# Substitutions in a nanobody against Streptomyces plastocyanin

The target is plastocyanin from Streptomyces.

Target sequence: MANLAISITLGGFSPAEAITSAGSVVTWTNKDDPAAQSTHTTTSDDGIWDSGPLNAGNAFTHPFPDPGDFPYHCAIHPIETGIVKVFFPSKD

Starting nanobody (numbered sequentially, as is the target): QVQLQESGGGLVQPGGSLRLSCAASGSVSNINTMGWYRQDPGKGRELVALIFSSGKINYAGSVKGRFTISRDNAKNTVYLEMSSLKPEDTAVYYCNAEVDISRYYSEEFWGQGTQVTVSS

Predicted structure:
Amino acid sequence: MANLAISITLGGFSPAEAITSAGSVVTWTNKDDPAAQSTHTTTSDDGIWDSGPLNAGNAFTHPFPDPGDFPYHCAIHPIETGIVKVFFPSKD
Amino acid sequence: QVQLQESGGGLVQPGGSLRLSCAASGSVSNINTMGWYRQDPGKGRELVALIFSSGKINYAGSVKGRFTISRDNAKNTVYLEMSSLKPEDTAVYYCNAEVDISRYYSEEFWGQGTQVTVSS
Repeated sequence: MANLAISITLGGFSPAEAITSAGSVVTWTNKDDPAAQSTHTTTSDDGIWDSGPLNAGNAFTHPFPDPGDFPYHCAIHPIETGIVKVFFPSKD
Repeated sequence: QVQLQESGGGLVQPGGSLRLSCAASGSVSNINTMGWYRQDPGKGRELVALIFSSGKINYAGSVKGRFTISRDNAKNTVYLEMSSLKPEDTAVYYCNAEVDISRYYSEEFWGQGTQVTVSS
């Protein structure tokens, strides 16, 4: 089982285009400078998940059991967008 | 695969100092960030300090000016120099590393934690 990490900063999501296999979990962590007091979310465009506000150092985890393309955004900074692309699990 | 081993925790008096170390081993060539989080019993993990591969450093406001993070790239080791310690710094300190496996996939790795206790 893969554990994909996505960092959130003022520059957006990294990786913004994330690729993983079905059965993985994804963790978003706000890695902004705490002195800037920036808050972000990871919010599914299709309503599948919503972290709510994440302050610096806070994280949100969501499982992806099935393949698909899962676009999302920051609800606070809507120009910050990303996508999780989930493929069939590797047999290997 | 990255393994992280913390050391340097312990019991100190208020105003005292400690140095935490975290040695990374395994596939260490693509580490993007290393840093320290801490956790009080019954609370979530709190960010303490991060150091990015670019050399950028972020500190929690509660530790800025008292804690210093540094990295020795030759040893793949990150340090947290803690000074002017207060009882509220008491926590388990966890080392964290984020590794860029590819431009589309990153992973985080955690140490097992080291206890820091500040009490008179």

All structures and effects here come from computed predictions, and none has been measured.

## D100A, Y104H and S106A

The starting nanobody is our first reference, and these substitutions all fall in its CDR3. D100 has no steady target contact. Y104 lies against target E17 and I19 and pairs backbones with I19, while S106 rests on target A5 and pairs backbones with it.

This mutant is a keeper: it is predicted to bind better and becomes the reference. H104 keeps the tyrosine's contacts and adds a hydrogen bond to the backbone of target E17. A106 retains only the backbone bond, A100 makes no steady contact, and binder Y105 loses touch with target A2. The new hydrogen bond is a plausible source of the gain, but the substitutions arrive together, so none can claim it alone.

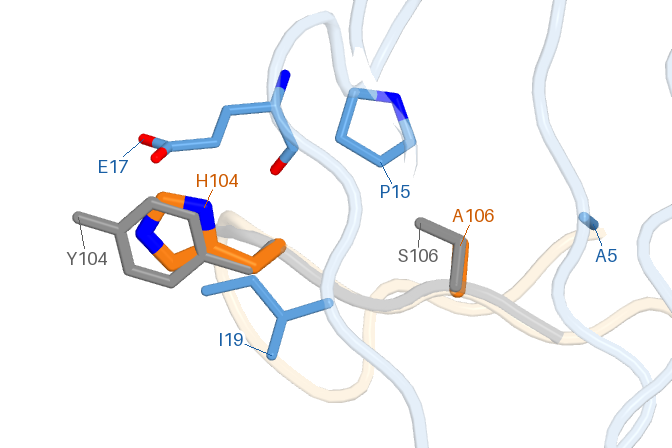
Y104H and S106A near target A5, P15, E17 and I19, with old side chains in gray, new ones in orange and target residues in blue. Each close-up shows one of several predicted models, with close polar atoms joined by dashes; the discussion ignores those that don't recur across predictions.

## I57A

Binder I57 sits in CDR2 and has no steady contact with the target.

With I57A in place, the reference is outperformed in predicted binding, so this substitution is carried forward too. A57 makes no steady contact either, although binder Y105 regains target A2. Trimming the side chain may let the nanobody settle differently, but the local contacts don't explain the gain.

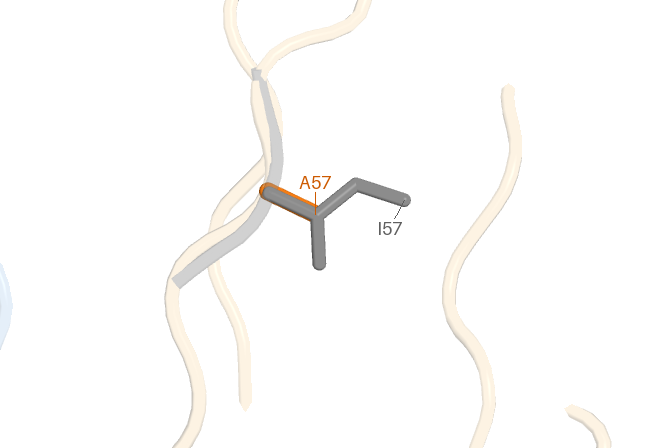
I57A, with no target residue close enough to be drawn.

## N58V

Next door, binder N58 hydrogen-bonds to the backbone of target K31 and leans on target D33.

Grafting N58V onto the reference greatly loosens its predicted grip. V58 touches target D33 and P34, but the hydrogen bond is gone. Valine has no polar side-chain atoms to offer that backbone, and the extra nonpolar contact apparently cannot compensate.

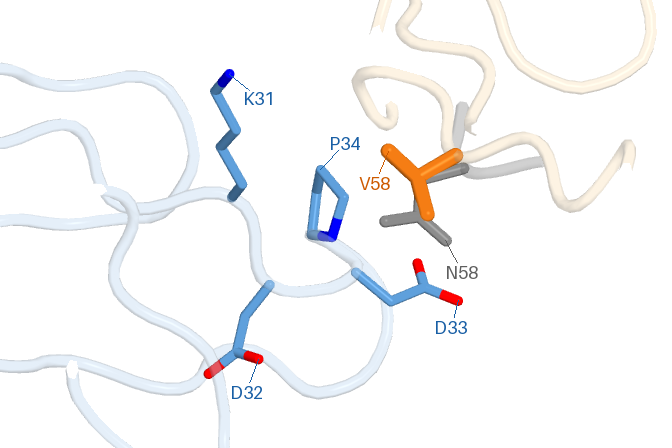
N58V beside target K31, D32, D33 and P34.

## L50G, R103Y and H104R

Binder L50, in CDR2, rests against target K31. In CDR3, R103 grazes target P15 and E17, and H104 touches and hydrogen-bonds to target E17 and I19.

The combination is a large loss for predicted binding. The mutant cannot be placed confidently on the target, so there are no new contacts to read. Glycine removes the side chain next to K31 and arginine may be too long for the histidine's site, but the blame cannot be divided.

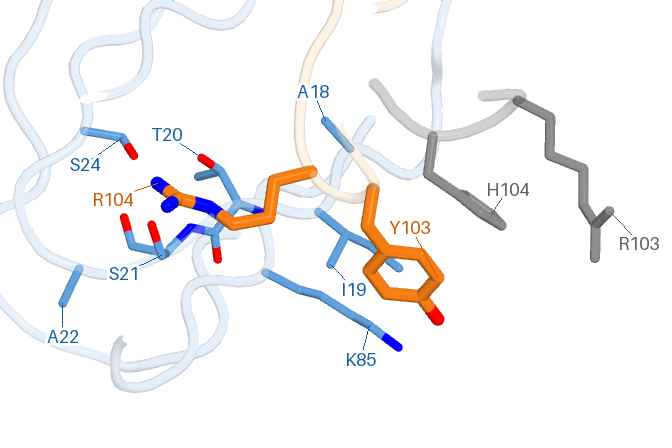
H104R and R103Y laid onto the reference pose, near target A18, I19, T20, S21, A22, S24 and K85.

## L50R

Here binder L50, the leucine against target K31, changes alone.

The L50R mutant is one to drop, with far weaker predicted binding. No reliable binding mode emerges. A likely problem is that arginine puts a positive charge beside the lysine's own, where leucine offered a neutral, greasy surface.

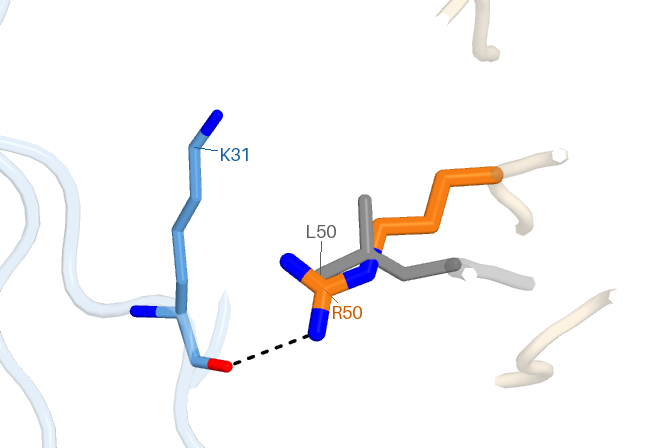
L50R next to target K31.

## L50F

This substitution swaps the same binder leucine on target K31 for a larger, aromatic hydrophobe.

If L50F goes ahead, the reference is expected to remain much the better binder. F50 still contacts K31, and binder N58 picks up target P34, but binder Y105 loses target A2. The rigid ring may nudge the nanobody out of position, which suggests that shape matters here as well as hydrophobicity.

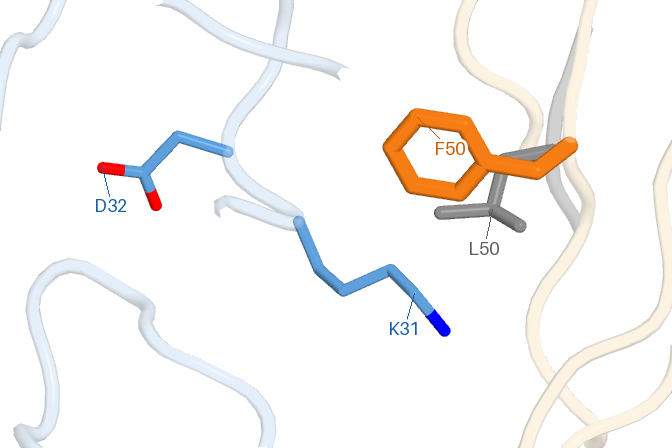
L50F alongside target K31 and D32.

## Y105L

Binder Y105, in CDR3, lies against A2 and L4 near the target's N-terminus.

Putting leucine here loosens the predicted grip. L105 keeps target L4 but not A2. Binder E108 also gains a backbone bond with target N3 and loses its salt bridge to target K31. The smaller side chain seems to let CDR3 shift, in a trade that doesn't pay.

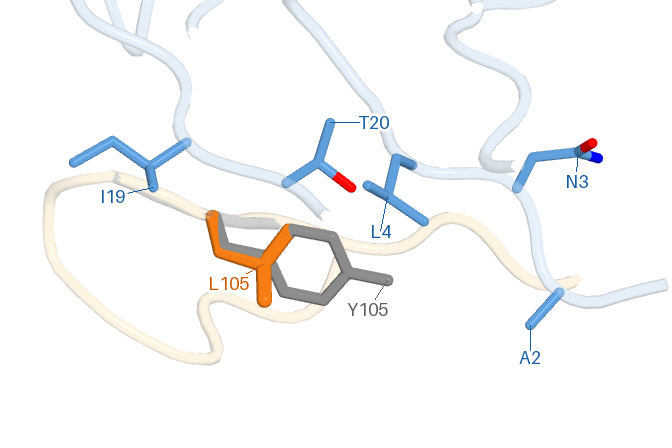
Y105L among target A2, N3, L4, I19 and T20.

## T33W, Y105L and A106M

Binder T33, in CDR1, hydrogen-bonds to target K31. Y105 covers target A2 and L4, and A106 pairs backbones with target A5.

Together these substitutions are a heavy loss for modelled binding, and the complex has no dependable arrangement. Y105L is already unfavorable alone. Tryptophan and methionine may add crowding where small residues sat, though neither is tested separately.

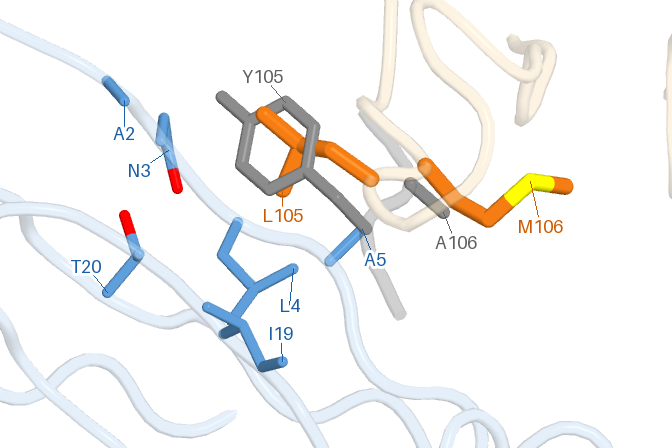
Y105L and A106M superimposed on the reference pose, with target A2, N3, L4, A5, I19 and T20.

## N58R

Arginine replaces binder N58, which bonds to the backbone of target K31 and touches target D33.

This mutant is a drop, predicted to bind far worse. You might expect arginine to pair with target D32 or D33, but no convincing complex forms in the prediction. Taken with N58V, this suggests that the site needs a short polar group at the right distance from the K31 backbone.

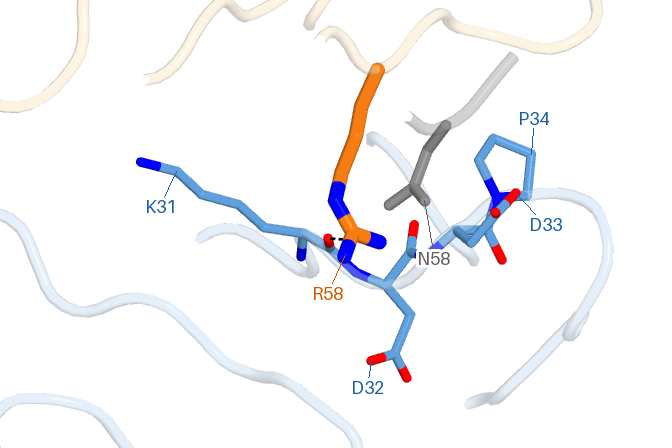
N58R near target K31, D32, D33 and P34.

## H104N

Binder H104 contacts target E17 and I19, hydrogen-bonds to the E17 backbone and pairs backbones with I19.

With H104N, the reference is roughly matched as a predicted binder, so histidine stays. N104 preserves the hydrogen bonds and the contact with I19, giving up only the close fit against E17. Asparagine's amide can mimic a histidine ring nitrogen, so the hydrogen bonding probably matters more than the ring.

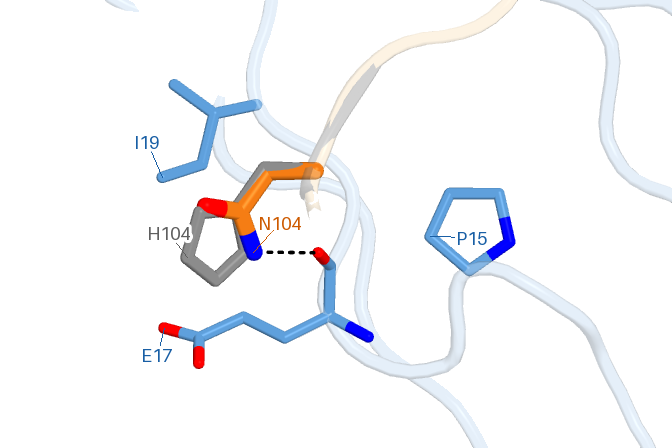
H104N with target P15, E17 and I19.

## A106G

Binder A106 holds target A5 through a backbone-to-backbone hydrogen bond.

Introducing A106G sharply weakens the predicted grip, leaving the nanobody's placement uncertain. Glycine could make the same bond in principle, but it is much more flexible. Serine and alanine both support the pairing, so a small side chain may help hold this stretch of CDR3 against the target strand.

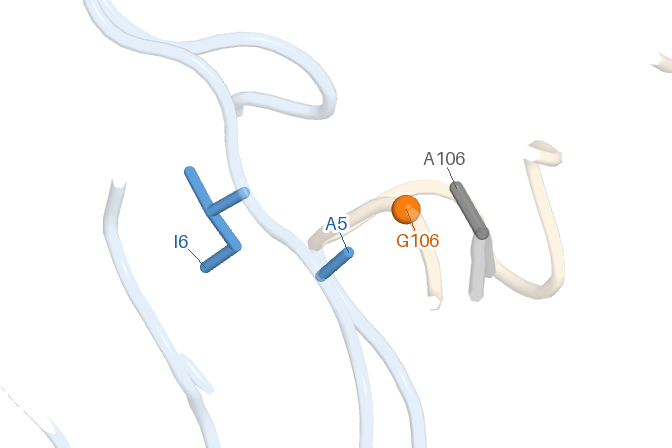
A106G overlaid on the reference pose, beside target A5 and I6.

## T33E, L50Y and Y105S

Binder T33 hydrogen-bonds to target K31, L50 rests on that same lysine, and Y105 contacts target A2 and L4.

This set is a major loss for predicted binding, despite some attractive contacts. E33 forms a salt bridge with K31, and Y50 touches K31 while hydrogen-bonding to the backbone of target K31 and D32. However, binder E108 loses its own salt bridge, and S105 only brushes target L4, P15 and I19. The new bonds probably fail to repay those losses, though no single substitution is isolated.

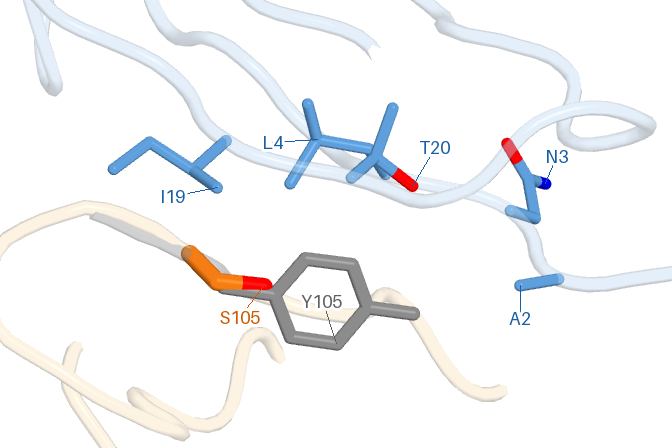
Y105S near target A2, N3, L4, I19 and T20.

## Y59E, E98I and Y105F

Binder Y59, in CDR2, skims target D33 and P34. E98, in CDR3, hydrogen-bonds to target S7 and forms a salt bridge with target K31, while Y105 sits on target A2 and L4.

The mutant is a drop, with much poorer predicted binding and no trustworthy pose. E98I is a natural suspect, since isoleucine can make neither of the glutamate's polar interactions. Y59E also brings negative charge near target D33, so the cause remains open.

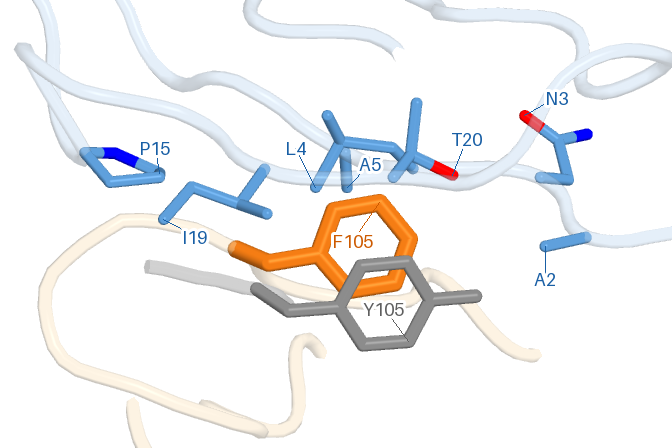
Y105F placed on the reference pose, with target A2, N3, L4, A5, P15, I19 and T20.

## F52S

Binder F52, in CDR2, makes only glancing contact with target K31.

If F52S goes in, the reference is predicted to be the better binder by a wide margin. The mutant finds no well-defined position on the target. So light a contact doesn't explain this, although the ring may support CDR2 or help shelter the lysine.

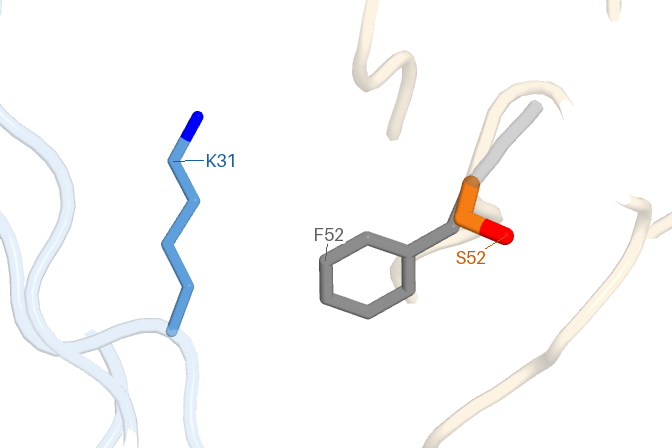
F52S mapped onto the reference pose, near target K31.

## N58Q, Y59R and E107D

Binder N58 bonds to the backbone of target K31 and touches target D33. Y59 lightly meets target D33 and P34, and E107, in CDR3, grazes target N3 and A5.

Grafting these onto the reference badly loosens its expected grip, and the docking becomes unreliable. Glutamine keeps the amide but extends it by a carbon, which could spoil the bond to K31. That fits the other substitutions at 58, but Y59R and E107D may contribute.

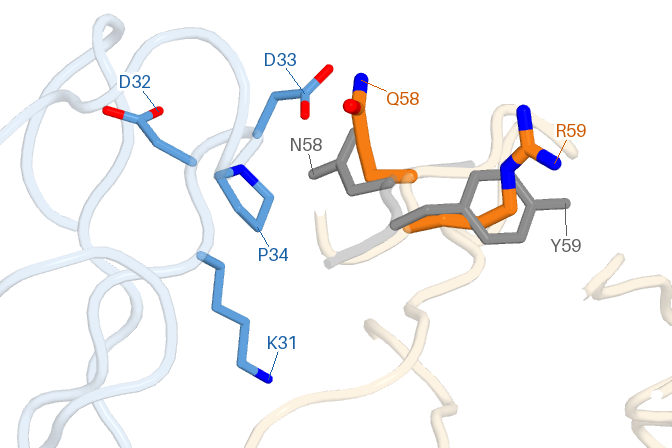
N58Q and Y59R set on the reference pose, beside target K31, D32, D33 and P34.

## T33G, E107F and E108Q

Binder T33 and E108 both engage target K31, by hydrogen bond and salt bridge respectively. E107 just reaches target N3 and A5.

These substitutions are a large predicted loss for binding, with no credible complex to inspect. Removing both a hydroxyl and a negative charge from around K31 is a plausible cause, although the effect of E107F cannot be separated out.

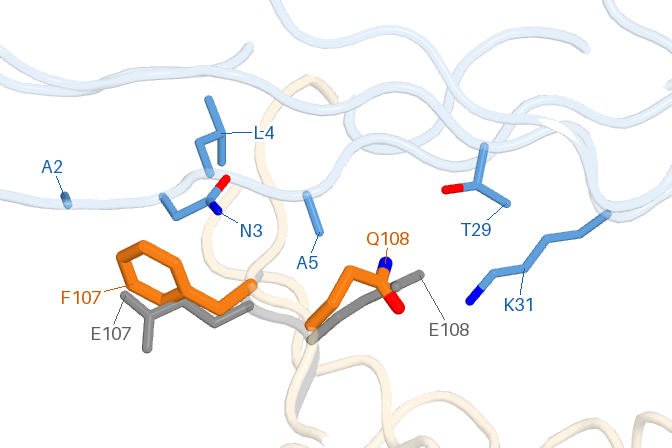
E108Q and E107F laid over the reference pose, with target A2, N3, L4, A5, T29 and K31.

## T33N, Y105F and E107L

In the reference, binder T33 hydrogen-bonds to target K31, Y105 lies on target A2 and L4, and E107 skims target N3 and A5.

This mutant is a drop, as it is predicted to bind worse. N33 keeps the hydrogen bond and also nestles against K31, while L107 only brushes target N3, L4 and A5. F105 holds L4 but loses A2, much as leucine did. That hints at a role for the full tyrosine, though the other substitutions may share the cost.

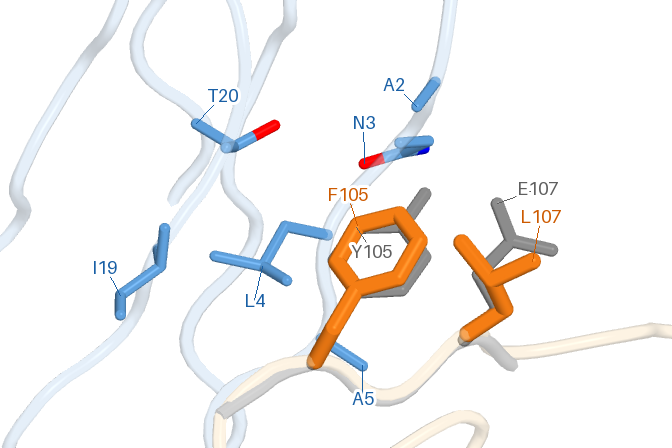
Y105F and E107L among target A2, N3, L4, A5, I19 and T20.

## The final design

The best design overall carries I57A, D100A, Y104H and S106A. It is predicted to bind far better than the starting nanobody, and its modelled interface is moderately confident.

Final sequence: QVQLQESGGGLVQPGGSLRLSCAASGSVSNINTMGWYRQDPGKGRELVALIFSSGKANYAGSVKGRFTISRDNAKNTVYLEMSSLKPEDTAVYYCNAEVAISRHYAEEFWGQGTQVTVSS

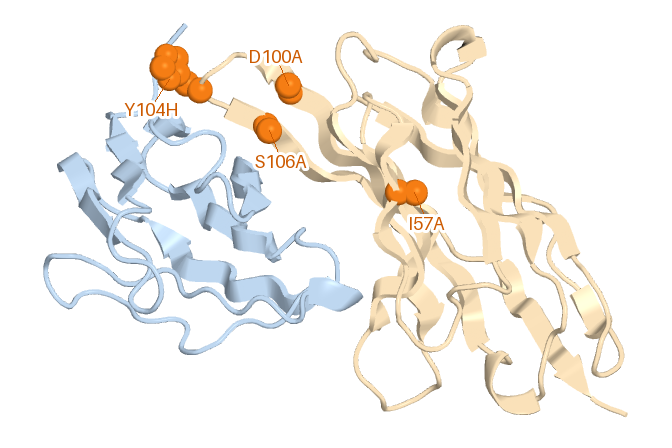
The whole final complex, with the target in pale blue, the binder in pale orange and the side chains that differ from the start as orange spheres.

## What this target wants from a binder

The predictions favor surrounding target K31 with complementary side chains. Binder E98 and E108 supply negative charge, T33 a hydrogen bond, L50 a nonpolar surface and N58 a short amide for the lysine's backbone. E98 also bonds to target S7, and framework L47 rests on target G57. The evidence is most direct for keeping L50 and N58, along with the lightly touching F52, because each is changed alone.

Along CDR3, the predictions favor backbone pairing with target I19 and A5. That goes with histidine or asparagine at binder 104 to reach the target E17 backbone, tyrosine at 105 over target A2 and L4, and alanine at 106. Alanine is also preferred to isoleucine at binder 57, for reasons the contacts leave unclear.

The predictions argue against arginine or phenylalanine at binder 50, serine at 52, valine or arginine at 58, leucine at 105 and glycine at 106. Every mutant that strips a polar partner from target K31 also fares worse, so the modelled results favor keeping that network intact.